The starting design is an antibody Fv set against a largely helical target, a DUF4298 domain-containing protein from Tissierellia.

Target: MSDARERMEKAKETYAEVVKDNEQLRTTVSFLREAAARLEPLAQYYFEEWLEDLTDLEETEYENEIMNEDAIYTEIADQYELMKQILLIAAKYINDERSY

Starting design: VH: EVQLQESGPSLVKPSQTLSLTCSVTGDSLRRRFWSWIRKFPGNKLEYMGYISRNGSTTYHPSLKSRISITRDTSKNQYYLQLNSVTTEDTATYYCASGLQSVWGAGTTVTVSS VL: DIVLTQSPATLSVTPGDSVSLSCRASQSVLRLLHWYQQKSHESPRLLIKYASTSISGIPSRFSGSGSGTDFTLSINSVETEDFGMYFCQQMLFRPFTFGGGTKLEIK

This is the structural model for those sequences.
Amino acid sequence: MSDARERMEKAKETYAEVVKDNEQLRTTVSFLREAAARLEPLAQYYFEEWLEDLTDLEETEYENEIMNEDAIYTEIADQYELMKQILLIAAKYINDERSY
Amino acid sequence: EVQLQESGPSLVKPSQTLSLTCSVTGDSLRRRFWSWIRKFPGNKLEYMGYISRNGSTTYHPSLKSRISITRDTSKNQYYLQLNSVTTEDTATYYCASGLQSVWGAGTTVTVSS
Amino acid sequence: DIVLTQSPATLSVTPGDSVSLSCRASQSVLRLLHWYQQKSHESPRLLIKYASTSISGIPSRFSGSGSGTDFTLSINSVETEDFGMYFCQQMLFRPFTFGGGTKLEIK
């Protein structure tokens, strides 16, 4: 009886942690959608307008952190690499990499 | 106008370290990432790695254990070090700006006893 | 690693012909694909970036098209100075990779 109580209490503590983890996972799903949506217009700007604007601004005093050919490019490439890593984690999870 | 020029030895013995310098004029190393690329006999190109604007590096996985790319922003130079070379490292080595809009002239390095 | 397959390996043409060079990626690289020309004893020269974006100083007879996995470099009315090697390169996924090249030669 005391052993059963101790086991149930430990399981309840782990249950509470899993509930918190699942709330964080729901937030993470929303964030992934939002991050991808934010990158889209930046990537379109980079491919279609950025070089022309850079050329126009190079003769002026204006300067910022994206006035180089690799700042925006790096974020595009990095997000795709991170999304690949996320996909592999989720695929491993679904592909029965658990003991139960 | 951005210009890049490689310098270093043309002959290196097996097991030694290959060291190359890229001298950059017309731009600051802090404004772009800067690359090393090599061309093997037979016209095969390999992207070796780069050093970013903040000094962090990214390397080809097959070279990661023996490559180092560093820079000296006061001299506007960046460097390639390739350790433990073999005859398979014989190639023409290029330095190149960011997204390779400007390339150096290239330097041919032979690895031979 | 992303494999870029260029075809044909060699293309023999007469000056004035129009030609198309193919680059196919083993998976989508979006539009992060570049084209280079390399003549004997010279450095590579960037012709087209991001599949279709023109480079200042490159003759307008060079153009690029495609996205995803299938890319084309077109040369409208080949000139004698155009003979040499042509490479594609992807810069979406690390390690960045080059194609094996197409040799453009005089017939």

Numbering runs sequentially along each chain, and residues without a heavy-chain or light-chain label are the target's. All structures and binding outcomes here come from prediction, not measurement.

Heavy-chain Arg32 forms a salt bridge with Glu69, heavy-chain Phe33 rests on Asp70 and Tyr73, and heavy-chain Leu99 lies against Glu69 and Tyr73. The light-chain loops cover the aromatic residues Tyr46, Phe47, Tyr73 and Tyr80, while light-chain Arg94 pairs with Asp78. This design serves as the current lead until another outperforms it.

Should heavy-chain F33L and L99R be adopted with light-chain L30D, the target is predicted to be held more weakly. No reliable pose emerges. Two leucines that touched Tyr73 and Tyr80 become charged, which may suit those rings poorly.

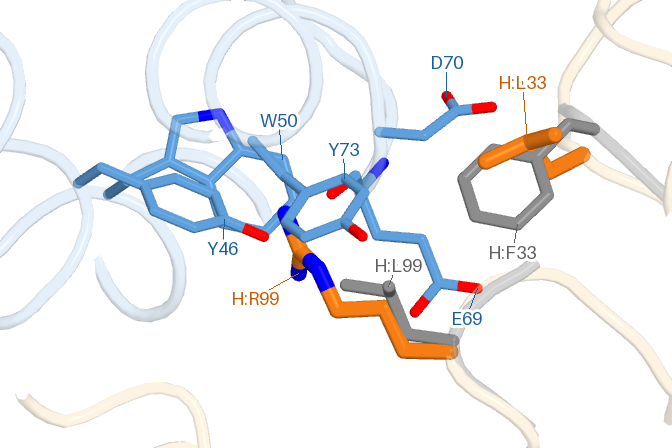
Heavy-chain L99R and F33L overlaid on the earlier pose near Glu69, Asp70 and Tyr73, with old side chains gray, new ones orange and target residues blue. In every panel, a dashed line is a polar contact in that particular model; the description keeps to bonds found in a majority of the models.

In silico, heavy-chain F33G with light-chain R94K should lower affinity sharply. The Fv cannot be placed with confidence. Lysine keeps the charge that paired with Asp78, so losing the ring against Asp70 and Tyr73 is the likelier cause.

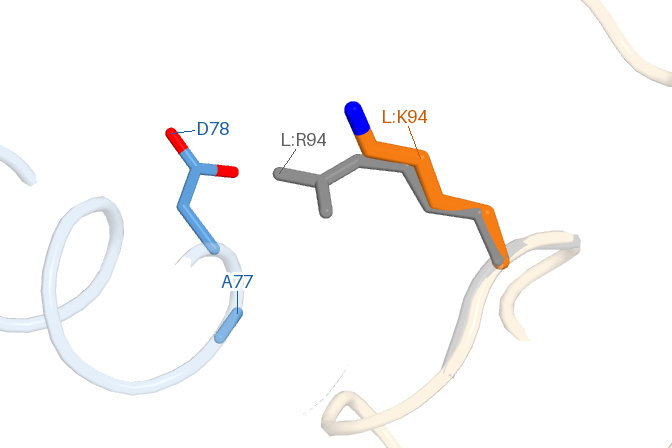
Light-chain R94K overlaid on the earlier pose near Ala77 and Asp78.

When light-chain R31E and F93K are introduced, predicted binding is greatly weakened. The original side chains lay on Phe47 and Tyr80, and the variant's pose is uncertain. Plausibly, glutamate is repelled by nearby Glu48 and lysine replaces ring packing poorly.

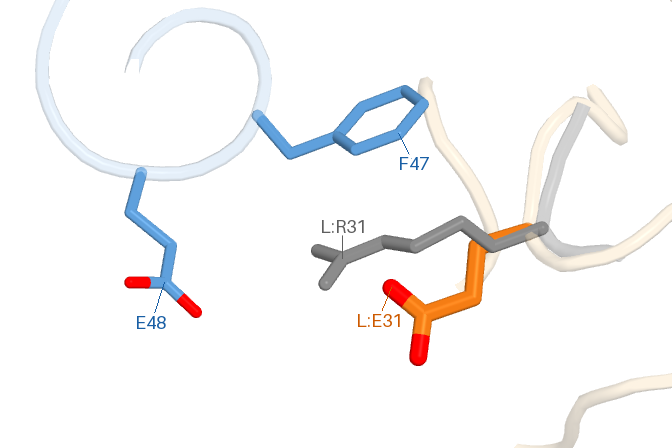
Light-chain R31E overlaid on the earlier pose near Phe47 and Glu48.

With heavy-chain R31Y, R53S and S101L, modelled recognition is better, and this design becomes the current lead. Where arginine only grazed the target, heavy-chain Tyr31 packs against Leu54, Glu58 and Met67, hydrogen-bonds to Glu63 and pairs backbones with Glu69. Heavy-chain Ser53 keeps the hydrogen bond to Asn68, while heavy-chain Leu101 makes no lasting contact.

The pose shifts, giving heavy-chain Arg30 a salt bridge to Glu63 but breaking the one from light-chain Arg94 to Asp78. The tyrosine is an attractive explanation, though the three edits are not separated.

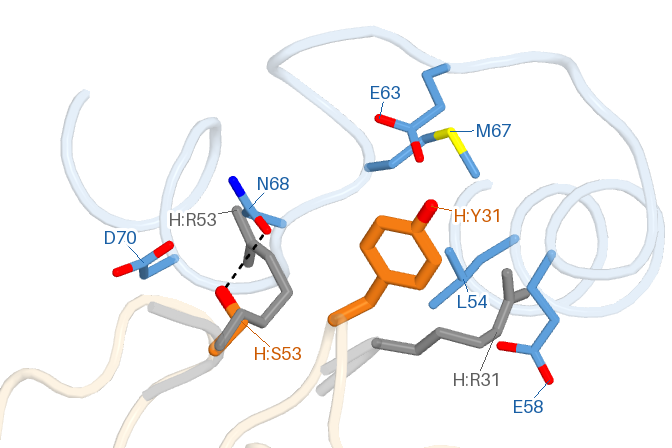
Heavy-chain R31Y and R53S near Leu54, Glu58, Glu63, Met67 and Asn68, with the old binder overlaid on the new pose.

With heavy-chain S53R and L99F, predicted affinity is much lower than the current lead's. No dependable pose is found. Arginine was accommodated at this position in the starting pose, so either the shifted pose suits it less or phenylalanine crowds the leucine's site against Glu69 and Tyr73.

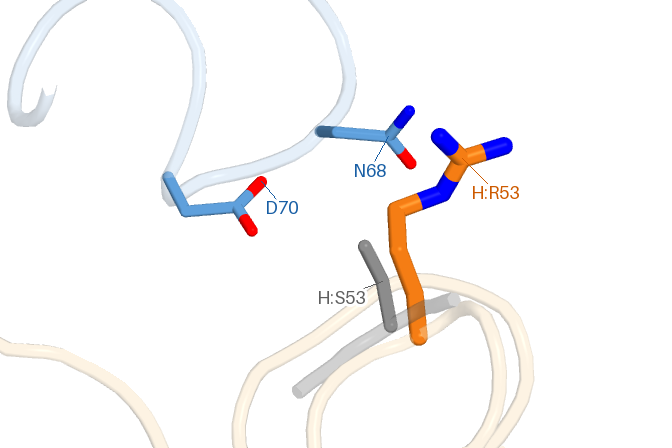
Heavy-chain S53R overlaid on the earlier pose near Asn68 and Asp70.

Relative to the current lead, light-chain L32F and M91S greatly strengthen the computed association, and both are carried forward. The phenylalanine keeps leucine's contacts with Phe47 and Tyr73 and also reaches Ile76, suggesting that it fills this hydrophobic patch better. The serine only brushes Tyr73, without the backbone hydrogen bond methionine made, and its share of the gain is unknown.

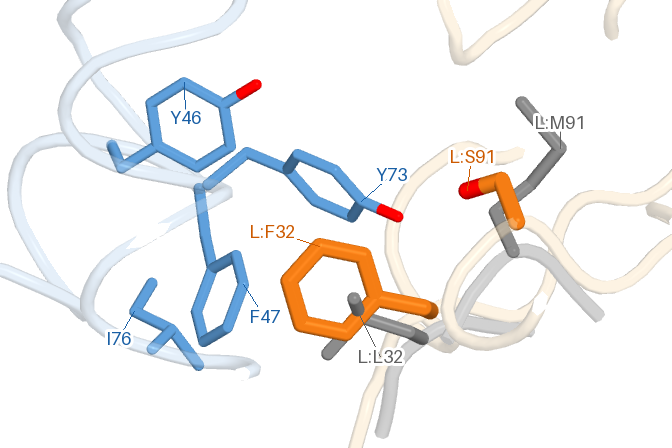
Light-chain L32F and M91S near Tyr46, Phe47, Tyr73 and Ile76.

Should heavy-chain R32A and S53W be adopted with light-chain L92F, a weaker hold is expected. The new rings add packing, tryptophan on Asn68 and phenylalanine on Tyr73 and Tyr80. Alanine, however, gives up arginine's salt bridge to Glu69 and its packing on Leu51 and Leu54, which probably outweighs those additions.

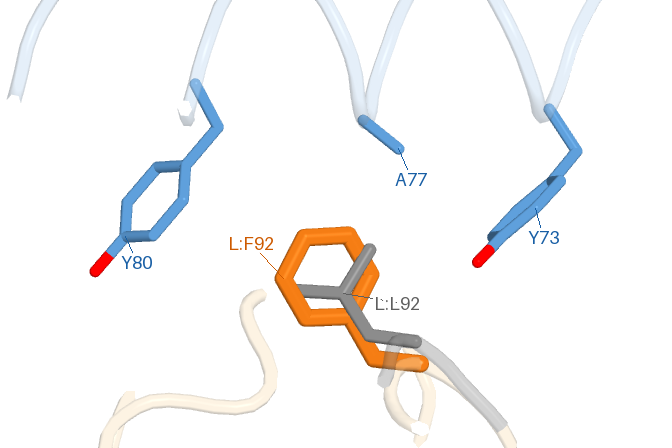
Light-chain L92F near Tyr73, Ala77 and Tyr80.

In silico, heavy-chain R32H with Q100Y should lower affinity. Histidine touches Trp50 and hydrogen-bonds to Glu69, but, being shorter and mostly neutral, it reproduces neither the salt bridge nor the leucine contacts. The new tyrosine, like the glutamine before it, hardly meets the target.

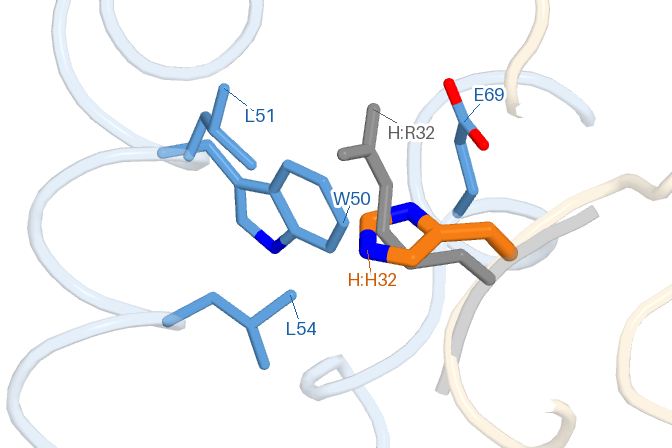
Heavy-chain R32H near Trp50, Leu51, Leu54 and Glu69.

When heavy-chain R30Y and light-chain F32L enter the current lead, modelled binding weakens. The tyrosine finds nothing to replace the salt bridge with Glu63, and the leucine falls short of Ile76. Either loss could be responsible.

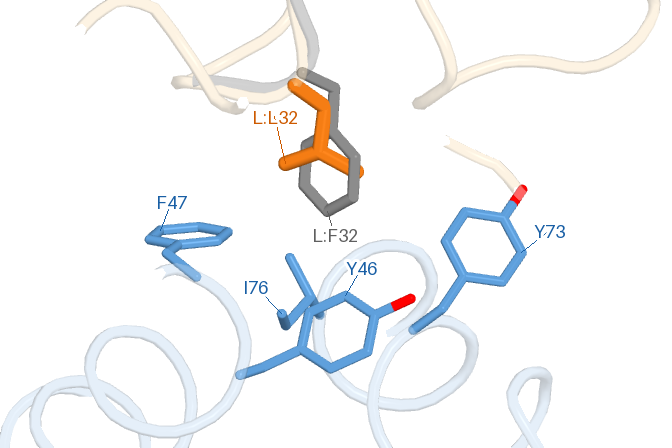
Light-chain F32L near Phe47, Tyr73 and Ile76.

In the light-chain S28F and F93Y variant, predicted recognition is essentially intact, and the current lead stays. Light-chain Tyr93 trades packing on Tyr80 for contact with Glu81 and hydrogen bonds to Glu81 and Lys84, apparently an even exchange. Light-chain position 28 still only skims Tyr80.

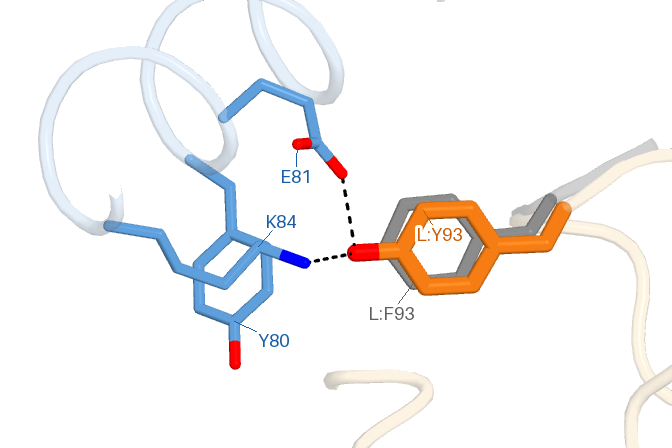
Light-chain F93Y near Tyr80, Glu81 and Lys84.

With light-chain Y50L and L92M, computed affinity is far lower. Methionine preserves the contacts with Tyr73 and Ala77 and adds Tyr80. Suspicion therefore falls on light-chain Leu50, which keeps Phe47 but loses the tyrosine's contact with Tyr46. Nearby, light-chain Thr53 also stops packing on Glu48.

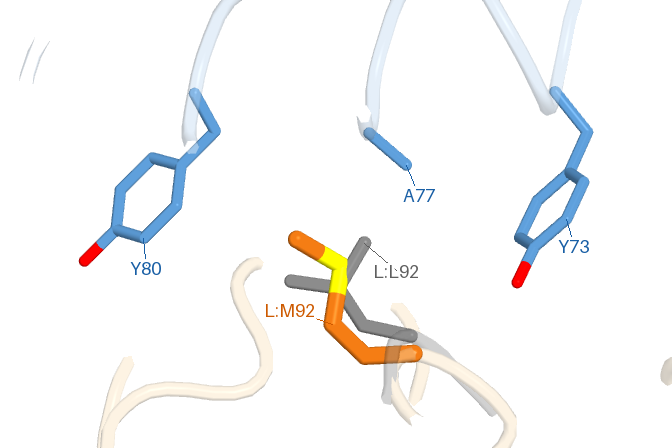
Light-chain L92M near Tyr73, Ala77 and Tyr80.

Relative to the current lead, light-chain S28Y and L30V weaken the predicted association. The tyrosine now packs on Tyr80, but the shorter valine leaves that ring and just grazes Phe47. Covering Tyr80 from a different position does not seem to make up for the leucine.

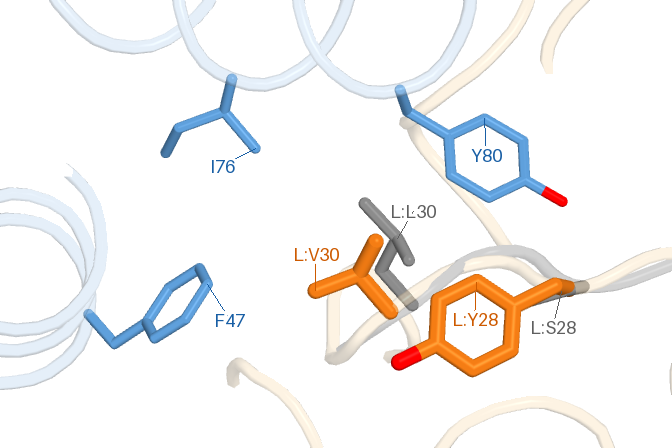
Light-chain L30V and S28Y near Phe47, Ile76 and Tyr80.

Should heavy-chain R32S and light-chain S91T be adopted, the modelled grip loosens. Threonine remains as marginal at Tyr73 as serine was. Heavy-chain Ser32 loses the arginine's contacts with Leu51, Leu54 and Glu69, and both flanking residues lose their backbone hydrogen bonds to Glu69. The loop gains contacts at Thr55 and Glu58, but the arginine appears to have been anchoring it.

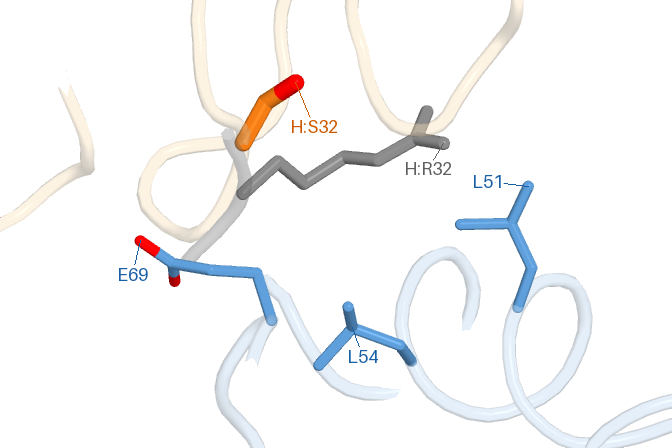
Heavy-chain R32S near Leu51, Leu54 and Glu69.

In silico, light-chain L30G with F32L should lower affinity greatly. Glycine abandons Tyr80, and leucine again misses Ile76. The drop exceeds that of the earlier design containing light-chain F32L, hinting that light-chain Leu30 matters in its own right.

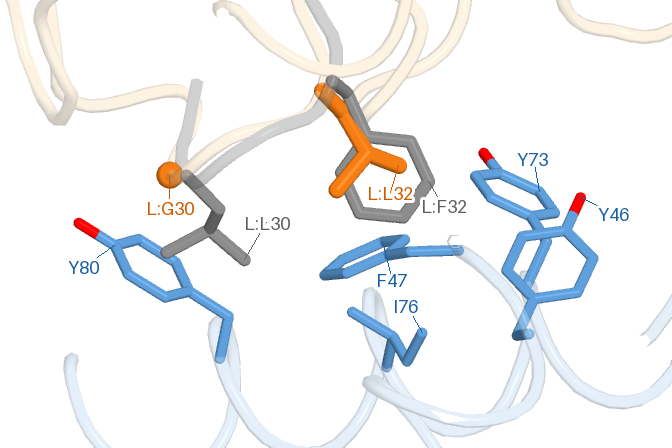
Light-chain F32L and L30G near Phe47, Tyr73, Ile76 and Tyr80.

When heavy-chain R30E joins light-chain R31H and R94Y, predicted binding is much weakened. No pose is trustworthy, but the lost contacts are suggestive. Heavy-chain Arg30 paired with Glu63, which glutamate would repel. Light-chain Arg31 paired with Glu48, hydrogen-bonded to Gln44 and lay on Phe47, a reach histidine is unlikely to match.

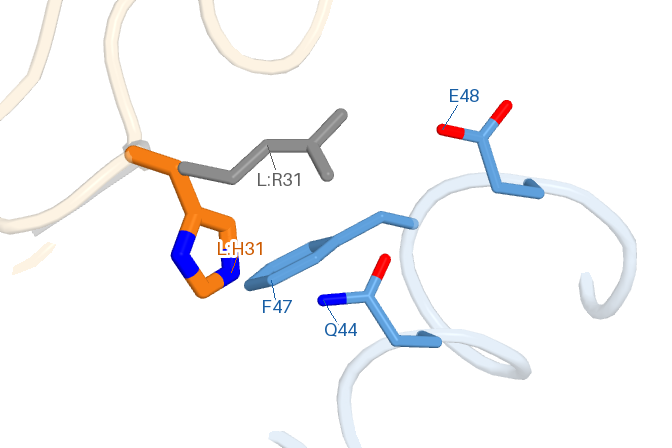
Light-chain R31H overlaid on the earlier pose near Gln44, Phe47 and Glu48.

In the light-chain L92V and F96I variant, modelled recognition is far poorer. The leucine packed on Ala77 and made a backbone hydrogen bond to Tyr73, whereas valine sits on Phe47 in a shifted pose. Isoleucine loses phenylalanine's faint touch on Tyr73, and heavy-chain contacts with Leu54 and Glu63 disappear. These light-chain residues may help position the whole Fv.

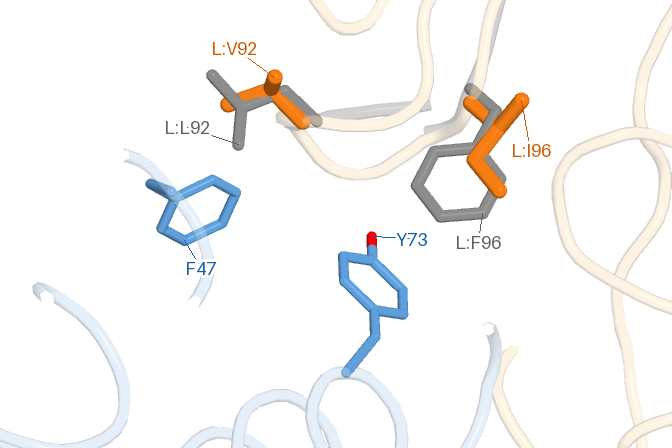
Light-chain L92V and F96I near Phe47 and Tyr73, with the old binder overlaid on the new pose.

With light-chain T53V and R94P, expected affinity is much lower. Valine has threonine's shape but lacks the hydroxyl, and the hydrogen bond and packing with Glu48 vanish. Proline, like arginine, scarcely touches Tyr73. The pose moves, again at the cost of heavy-chain contacts with Leu54 and Glu63.

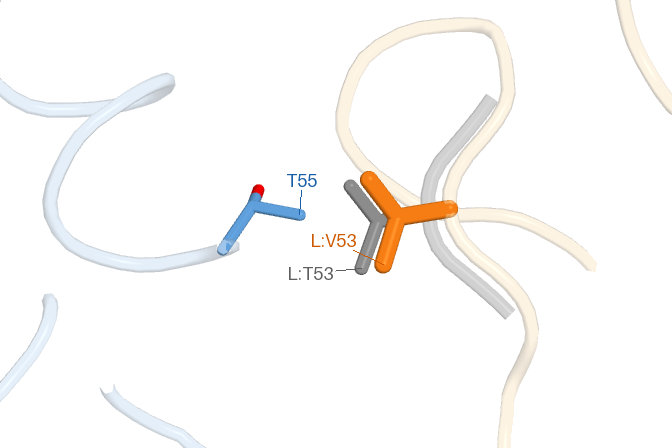
Light-chain T53V near Thr55, with the old binder overlaid on the new pose.

Relative to the current lead, heavy-chain N54D and light-chain R94P strengthen the predicted association, and both are kept. The contacts do not explain why: proline remains peripheral to Tyr73, and aspartate, replacing an asparagine with no steady contact, brings a like charge near Asp70. Since proline is tolerated here, light-chain T53V becomes the likelier cause of the preceding drop.

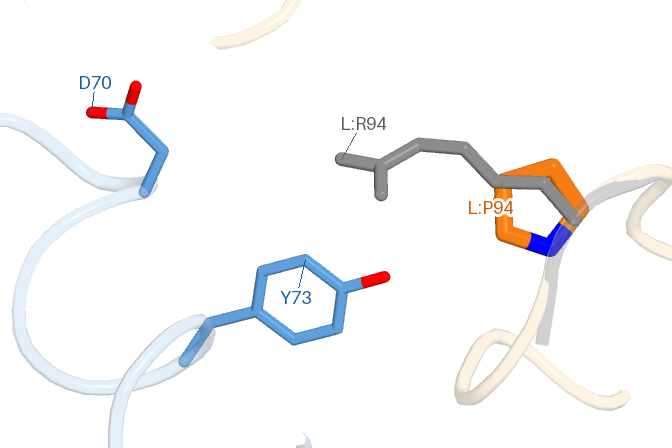
Light-chain R94P near Asp70 and Tyr73.

This design is the best overall, carrying heavy-chain R31Y, R53S, N54D and S101L and light-chain L32F, M91S and R94P. It is predicted to bind far better than the start, with moderate confidence in the modelled interface.

Final design: VH: EVQLQESGPSLVKPSQTLSLTCSVTGDSLRYRFWSWIRKFPGNKLEYMGYISSDGSTTYHPSLKSRISITRDTSKNQYYLQLNSVTTEDTATYYCASGLQLVWGAGTTVTVSS VL: DIVLTQSPATLSVTPGDSVSLSCRASQSVLRFLHWYQQKSHESPRLLIKYASTSISGIPSRFSGSGSGTDFTLSINSVETEDFGMYFCQQSLFPPFTFGGGTKLEIK

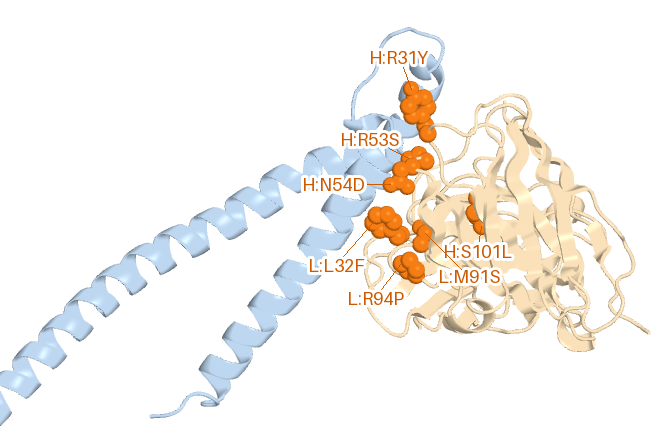
The final complex, with the target pale blue, the binder pale orange and side chains that differ from the start as orange spheres.

The predictions favor a binder that holds two regions together, although every assignment is inferred from combined edits. Around the target's acidic loop, they favor heavy-chain Arg30 for Glu63, Tyr31 across Leu54 and Met67, and Arg32 to pair with Glu69 while lying along Leu51 and Leu54. Heavy-chain Phe33 and Leu99 supply nonpolar cover for Tyr73.

On the aromatic surface, they favor light-chain Phe32 among Phe47, Tyr73 and Ile76, light-chain Tyr50 on Tyr46 and Phe47, and leucines at light-chain 30 and 92 against Tyr80 and Ala77. Light-chain 93 accepts phenylalanine or tyrosine. Near Gln44 and Glu48, the preferred partners are the hydrogen-bond donors light-chain Arg31 and Thr53.

They disfavor shrinking these side chains, replacing the nonpolar ones with charges, or swapping the arginines at heavy-chain 30 and light-chain 31 for acids. Extra bulk at the rim does not appear to repay the loss of a central contact.